Side-chain swaps in an antibody Fv against a Streptomyces protein

The target is a peptidoglycan binding-like domain-containing protein from an unclassified Streptomyces.

Target sequence: MSSAAGPVSGARVLSTGSHGGQVKDLQRRLTQINLYTGPTDGRYSTDVADAVHRYQAARGIDEDAGVYGPETRAALESETRRG

Starting Fv, with VH and VL each numbered sequentially: VH: QVQLQQWGAGLLKPSETLSLTCAVYGGSLSGHGWSWIRQPPGKGLEWIGEIYSSGRAYYNPSLKSRVTMSVDTSKNQFSLKVSSVTAADTAVYFCARRVGIRIKGLVWGKGTTVTVSS VL: QSVLTQPPSASGTPGQRVSISCSGSSSNVGFTGVWWYQQLPGTAPKLLIFLNNQRPSGVPDRFSGSKSGTSASLAISGLRSEDEADYYCAAWDISLGAYVFGTGTKVTVL

Modelled complex:
């Protein structure tokens, strides 16, 4: 019996000023879909926020623009891979 | 059910600043994008931009130098200013709510007719 | 530039099927979801289709949408007199950072 992974406990909302491994994962995923061209340095810059906004607009996701919340995370993770 | 009511001055002279306000009833500003779209007489629709309750705004590049949007969360309102208007800015201006991936795209206000005299 | 191209008009008799095309590019229709709006005379646009082919509650199933490559289509089956309106497609353009609308199609019911 396989179990599908649901939302991971501890996944957090990321926004401008966030940093760390979850931001690096986000940067790599946005790079896979050509929405982010900056460094994968783990810093949630305005460039990351703009890429998240573009992604949300492209997929019709209704969360605060440029804020990586649970709906945006679920959509992006469903079409990208950990890198 | 969310409803949008909009108002502002309908007749302007060239070089004036257009100022429109949209009030939101039956819902919160947070969690949604709030848009302005315009339609010149007999023509199609042009997206002006959208703003979020944080105050972060995104503008059509063709208008960005002349456009400012703002929110007033205490009044549950968002606003549009277009500076240095010309006759080309004559249009019906709509406010709208952007709705998420499994919910509708835009919910539109009734529109405000703005005429810029020549 | 950045506008989506639609035929200026389409027509049919009651009961017929009418299709409206929407041509875009890889930076908009080819990448994003496509929305369709109906605008009855003198009114604000109303959402008919979101994310290519999804209908909001209250929109009859005789309205359907599809997307292939950089093009999208709205179909109206069982055409009725109340369907006489202007129809607009829309998409996000990732190159411009803006929503773009189609040129609009006036549907006439004969």
């Amino acid at each position: 019996m396989s179990s599908a992974a649901g939302p991971v406990s501890g996944a957090r909302v990321l926004s401008t000023g966030s940093h760390g491994g979850q931001v690096k994962d986000l940067q790599r995923r946005l790079t896979q879909i050509n929405l982010y061209t900056g460094p994968t340095d783990g810093r949630y810059s305005t460039d990351v926020a703009d890429a998240v906004h573009r992604y949300q607009a492209a997929r019709g996701i209704d969360e605060d623009a440029g804020v990586y919340g649970p709906e945006t995370r679920a959509a992006l993770e469903s079409e990208t891979r950990r890198g | 059910q969310v409803q949008l009511q909009q108002w502002g001055a309908g007749l302007l002279k060239p070089s004036e600043t257009l100022s429109l306000t949209c009030a939101v009833y039956g819902g919160s500003l947070s969690g949604h994008g709030w848009s302005w779209i315009r339609q010149p007489p007999g023509k199609g629709l042009e997206w002006i931009g959208e703003i979020y309750s944080s105050g972060r705004a995104y503008y059509n590049p063709s208008l960005k130098s002349r456009v400012t949007m703002s929110v007033d969360t205490s009044k549950n309102q968002f606003s549009l200013k277009v500076s240095s208007v010309t006759a080309a800015d004559t249009a019906v201006y709509f406010c709208a709510r952007r709705v998420g991936i499994r919910i509708k795209g835009l919910v539109w206000g009734k529109g405000t007719t703005v005429t810029v005299s020549s | 530039q950045s506008v989506l191209t639609q035929p200026p008009s389409a027509s049919g008799t009651p009961g017929q099927r009418v299709s409206i095309s929407c041509s875009g590019s890889s930076s908009n229709v080819g990448f994003t979801g496509v929305w369709w709006y109906q605008q009855l005379p003198g009114t604000a646009p109303k959402l008919l289709i979101f994310l290519n082919n999804q209908r909001p509650s209250g929109v009859p199933d005789r309205f359907s949408g599809s997307k292939s490559g950089t093009s999208a289509s709205l179909a109206i089956s069982g055409l009725r007199s109340e369907d006489e309106a202007d129809y607009y497609c829309a998409a996000w353009d990732i190159s411009l950072g803006a929503y773009v609308f189609g040129t609009g199609t006036k549907v006439t019911v004969l």

All structures and effects on binding described here are computed predictions, not experimental measurements.

1. VL I94W is predicted to bind more weakly than the starting design, which remains the incumbent. The isoleucine, in CDR-L3, rests against target L35, pairing two aliphatic side chains. With tryptophan the Fv cannot be placed reliably on the target, so the new contacts are unknown, but the indole may be too bulky for this spot.

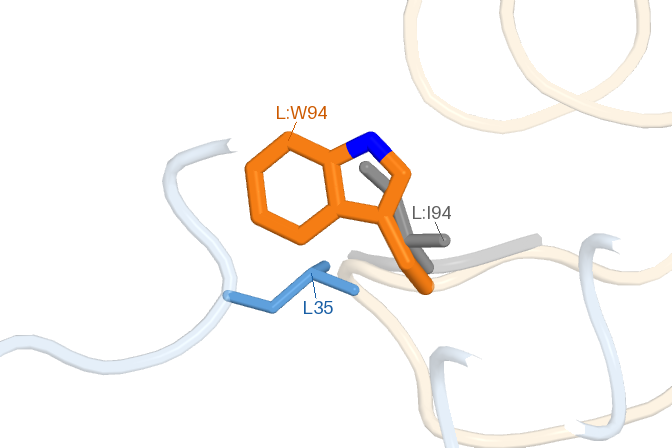
VL I94W is shown beside target L35, with the old side chain gray, the new one orange and the target's residues blue, as in all the close-ups. Each close-up shows one of several predicted models, with close polar atoms joined by dashes; a bond that most other predictions lack is treated as absent in the text.

2. VH H32G + V99F is predicted to be neutral and is not kept. In CDR-H1, glycine gives up the histidine's hydrogen bond and packing with target D62 and only grazes target H53. In CDR-H3, phenylalanine is as marginal as valine, brushing target A57 instead of G60 and D62. VH Y52 also loses contact with target D64. The contacts do not explain why these losses cost so little.

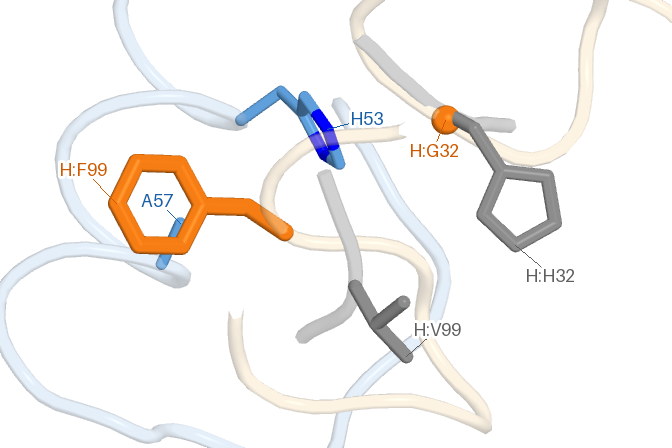
VH H32G + V99F is shown with target H53 and A57, the old binder overlaid on the new pose.

3. VH Y52F is expected to reduce affinity, so tyrosine stays. This CDR-H2 residue lies against target D64 and A65, while the variant has no dependable pose. Only a hydroxyl is removed, which suggests that a polar tip suits this acidic loop, although no hydrogen bond from it is modelled.

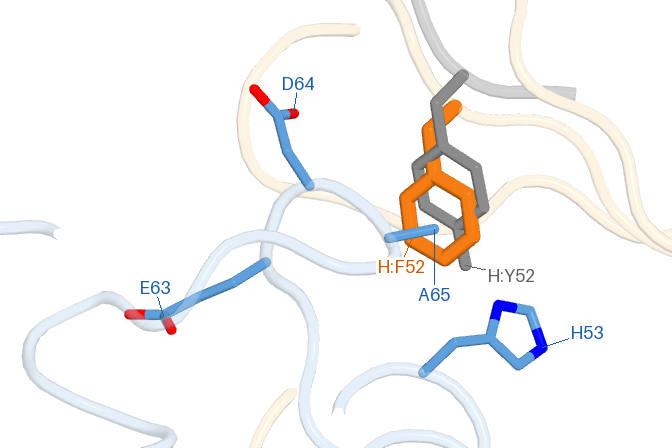
VH Y52F appears with target H53, E63, D64 and A65.

4. VL W92Y is predicted to bind more tightly and becomes the incumbent. The CDR-L3 tryptophan covers A57 and A58 on a target helix; tyrosine retains both and also reaches target R54. Elsewhere, VH E50 gains a hydrogen bond to target H53. The slimmer ring may let the helix settle more closely against both chains.

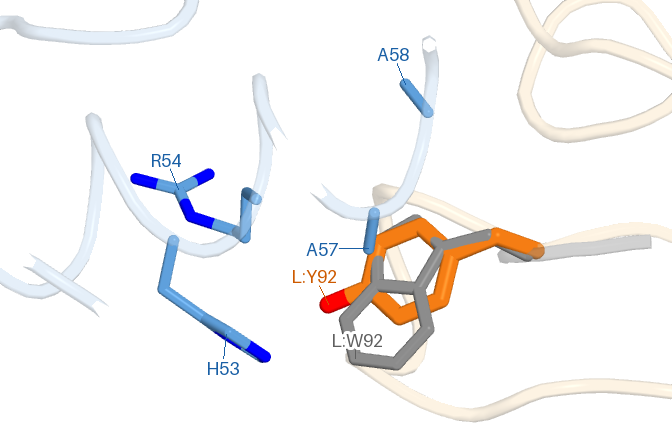
VL W92Y is drawn with target H53, R54, A57 and A58.

5. VH Y52W + VL Y92G is predicted to be strongly deleterious and is dropped. In the incumbent, VH Y52 touches target A65 and VL Y92 spans target R54, A57 and A58. The variant's placement is uncertain. Glycine plausibly leaves the helix unsupported, and tryptophan may crowd the loop, but their effects cannot be separated.

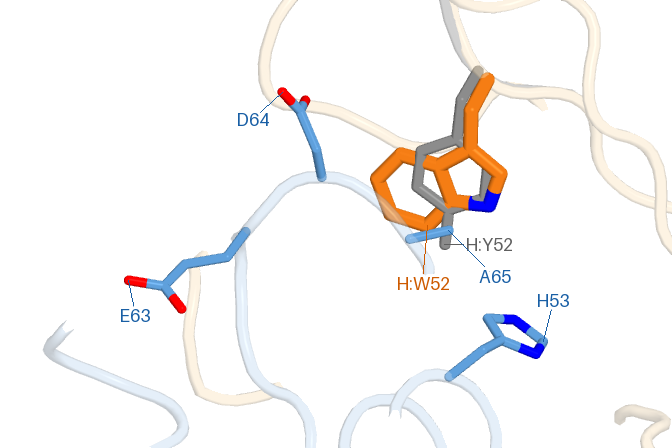
VH Y52W is shown with target H53, E63, D64 and A65, the variant overlaid on the earlier design's pose.

6. VH R102K scores about level with the incumbent, which keeps its arginine. Both residues at this CDR-H3 position pack against target E71 and form a salt bridge with it. A backbone hydrogen bond to target D62 disappears with lysine, at no evident cost.

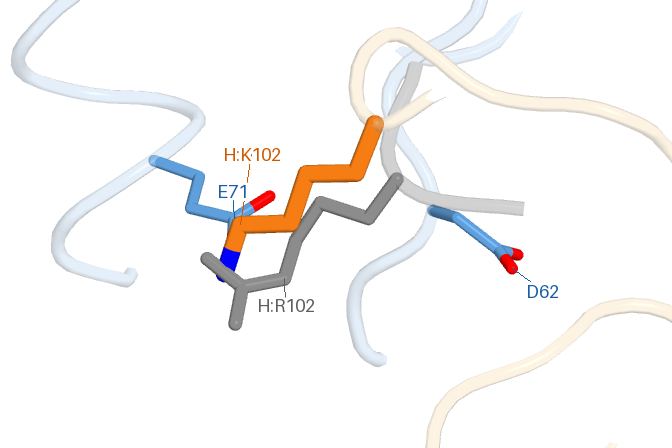
VH R102K appears with target D62 and E71.

7. VH V99Y is expected to leave affinity essentially unchanged and is not adopted. Valine only skims target D62, and tyrosine only skims target G60. The larger side chain apparently finds little surface to bury from here.

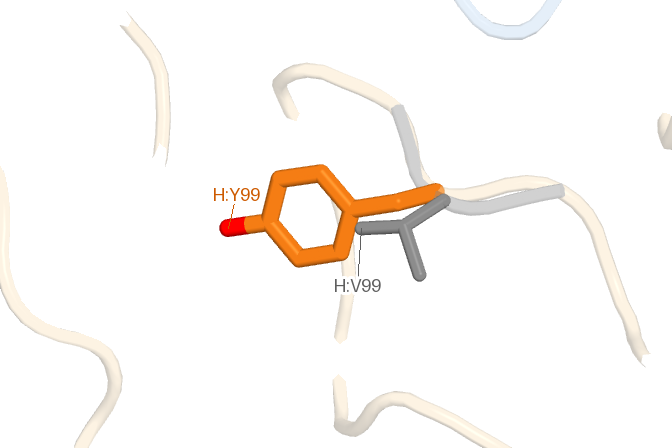
VH V99Y is shown with no target residue near enough to draw.

8. VH E50R is predicted to bind worse, so CDR-H2 retains its glutamate. Arginine still hydrogen-bonds to target H53, while VH R98 and VL Y99 gain hydrogen bonds to the backbones of target Q56 and A57, respectively. These contacts do not account for the result. One possibility is that a positive charge is unwelcome near a helix bearing target H53 and R54.

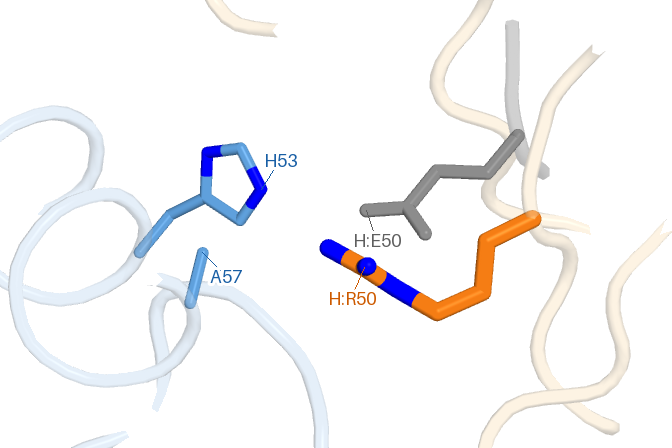
VH E50R is drawn with target H53 and A57.

9. VH R102H + VL F31W is predicted to be neutral, and the incumbent stands. Histidine makes no stable contact, forfeiting the salt bridge to target E71 and the backbone bond to target D62. In CDR-L1, tryptophan preserves the phenylalanine's packing with target L35 and A58 and its backbone bond to R59, and adds packing with target I33 and R59. Gain and loss may cancel, or both may be small.

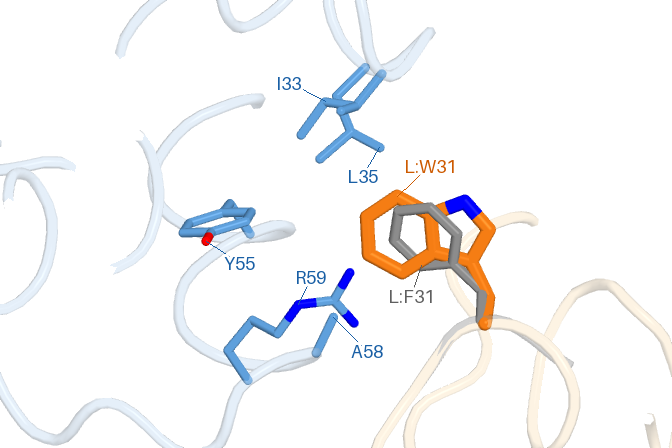
VL F31W appears with target I33, L35, Y55, A58 and R59.

10. VH G31R + Y58F scores about the same as the incumbent and is set aside. In CDR-H1, arginine replaces glancing contacts with target D62, E63 and D64 by a hydrogen bond to the D62 backbone, but forms no salt bridge. In CDR-H2, phenylalanine sits against target H53 and A65 just as tyrosine does, suggesting that the ring matters more than the hydroxyl.

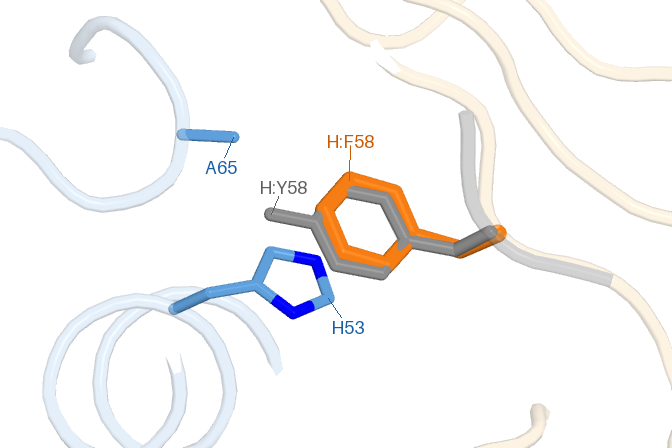
VH Y58F is shown with target H53 and A65.

11. VH Y58H + R102K is expected to reduce affinity sharply and is rejected. Histidine leaves target H53 and A65 for R54, while lysine keeps the links to target D62 and E71. Other contacts shift too: VH Y52 meets target H53, VL F31 packs against target R59, and VL W35 leaves target G60. Since R102K alone is neutral in trial 6, the smaller, more polar ring at VH 58 is the likelier cause.

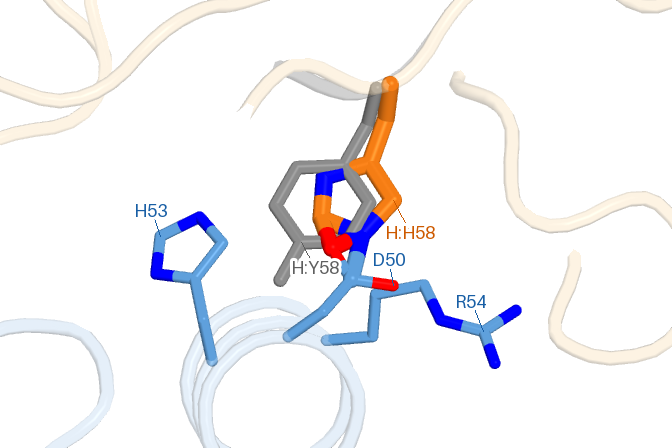
VH Y58H is drawn with target D50, H53 and R54, the old binder overlaid on the new pose.

12. VH I101R + VL G33L is predicted to be beneficial, and both swaps enter the incumbent. In CDR-H3, arginine keeps the isoleucine's main-chain hydrogen bond with target G60. It adds packing there, a hydrogen bond to the target R59 backbone, and a bond from its own backbone to target D62. In CDR-L1, leucine lies against target R59, although this model lacks the glycine's main-chain bond to target A58 and the VL W35 contact with G60. Both longer side chains may help enclose the end of the helix, but neither is tested alone.

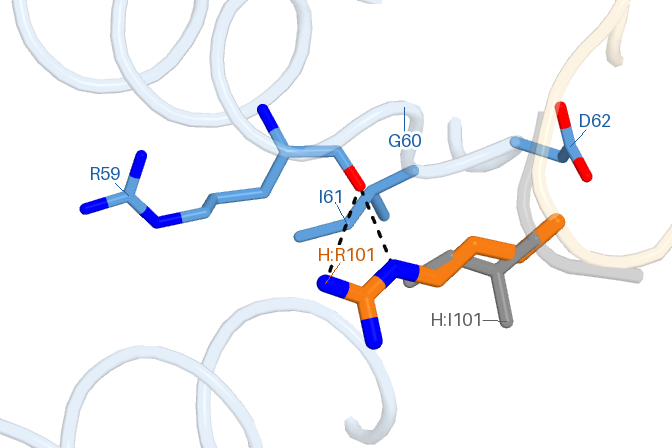
VH I101R appears with target R59, G60, I61 and D62.

13. VH R102K, now on the new incumbent, is predicted to be neutral and is not retained. Lysine reproduces the arginine's backbone bond to target D62 and its packing and salt bridge with target E71. Either flexible cation seems able to reach this glutamate.

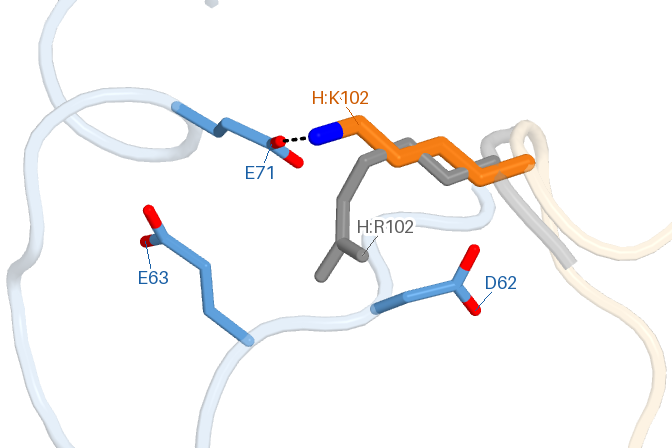
VH R102K is shown with target D62, E63 and E71.

14. VH V99M + VL T32S is expected to enhance affinity, and the pair is carried forward. Methionine trades a faint contact with target D62 for an equally faint one with G60. In CDR-L1, serine touches target A58 as threonine does. The contacts do not explain the gain, and neither swap can be credited separately.

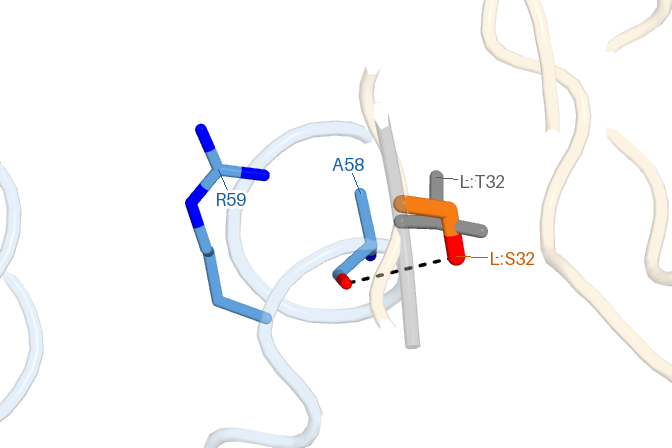
VL T32S is drawn with target A58 and R59.

15. VH Y58F + VL L96Y scores on a par with the incumbent, which stays. Phenylalanine again holds target H53 and A65. In CDR-L3, leucine scarcely reaches target R54 and tyrosine makes no lasting contact, so VL 96 appears peripheral.

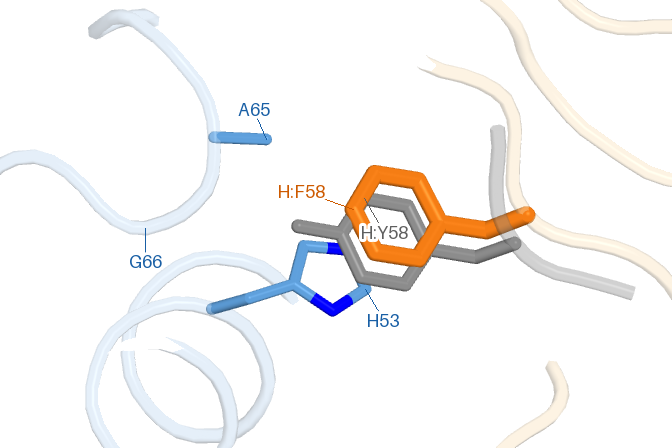
VH Y58F appears with target H53, A65 and G66.

16. VH Y58F + R101W is predicted to bind far more weakly and is discarded. Tryptophan loses the arginine's hydrogen bonds to the target R59 and G60 backbones and its packing against G60, making only a backbone bond to target D62. Phenylalanine keeps target H53 but loses A65. Because Y58F appears in two neutral pairs, suspicion falls on the rigid indole, which may fit poorly at the end of the helix.

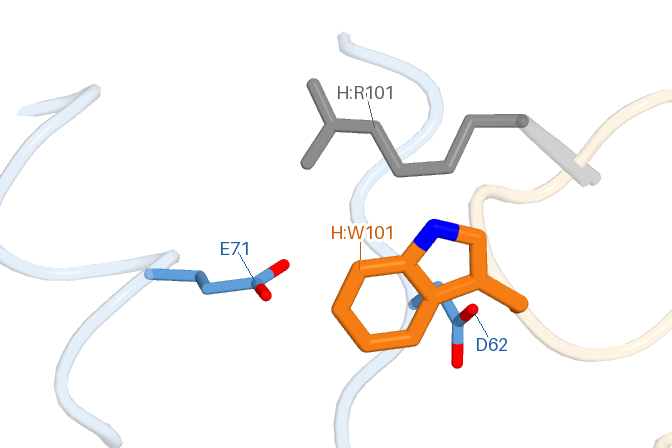
VH R101W is shown with target D62 and E71, the old binder overlaid on the new pose.

17. VH R102H is predicted to bind about as well as the incumbent, so arginine remains. A hydrogen bond to target E71 replaces the salt bridge, and VH H32 gains a hydrogen bond to target D62. A full positive charge therefore seems dispensable here.

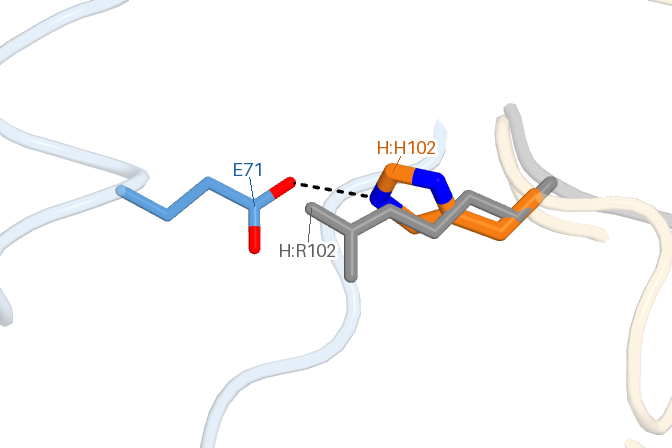
VH R102H is drawn with target E71.

The best design is the incumbent from trial 14, which carries VH V99M + I101R and VL T32S + G33L + W92Y. It is predicted to bind far better than the starting Fv, and its interface is modelled with confidence.

Final design: VH: QVQLQQWGAGLLKPSETLSLTCAVYGGSLSGHGWSWIRQPPGKGLEWIGEIYSSGRAYYNPSLKSRVTMSVDTSKNQFSLKVSSVTAADTAVYFCARRMGRRIKGLVWGKGTTVTVSS VL: QSVLTQPPSASGTPGQRVSISCSGSSSNVGFSLVWWYQQLPGTAPKLLIFLNNQRPSGVPDRFSGSKSGTSASLAISGLRSEDEADYYCAAYDISLGAYVFGTGTKVTVL

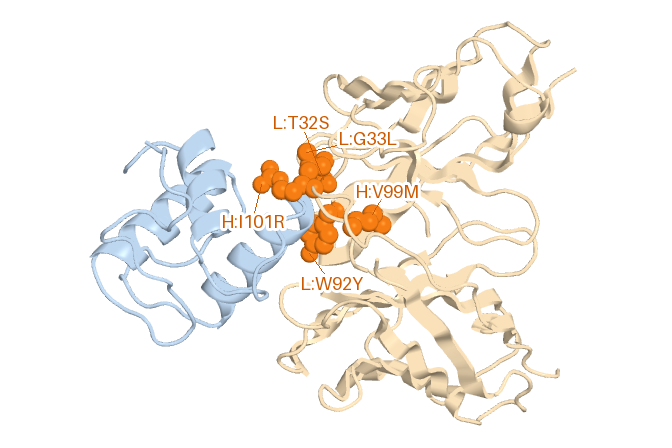
The whole final complex is shown with the target pale blue, the binder pale orange and the side chains that differ from the start as orange spheres.

The predictions favor a binder that covers the target helix from H53 to R59 and hydrogen-bonds to the loop after it. On VL, this calls for tyrosines at 92 and 99 against the helix, an aromatic ring at 31 over target I33, L35 and A58, and a compact aliphatic residue at 94 beside target L35. VL L33 and W35 extend the packing to target R59 and G60 in the final model.

On VH, the favored residues are glutamate at 50 for target H53, tyrosine at 52 for A65, and a six-membered aromatic ring at 58 for both. VH R98 pairs with target D62, while VH R101 bonds to the backbone of target R59 and G60. VH R101 with VL L33, and VH M99 with VL S32, are supported as pairs. VH 102 is permissive, accepting arginine, lysine or histidine opposite target E71.

The models disfavor tryptophan at VL 94, charge reversal at VH 50 and loss of the hydroxyl at VH 52. On the less direct evidence of paired swaps, they also argue against histidine at VH 58, tryptophan at VH 101, and tryptophan at VH 52 combined with glycine at VL 92.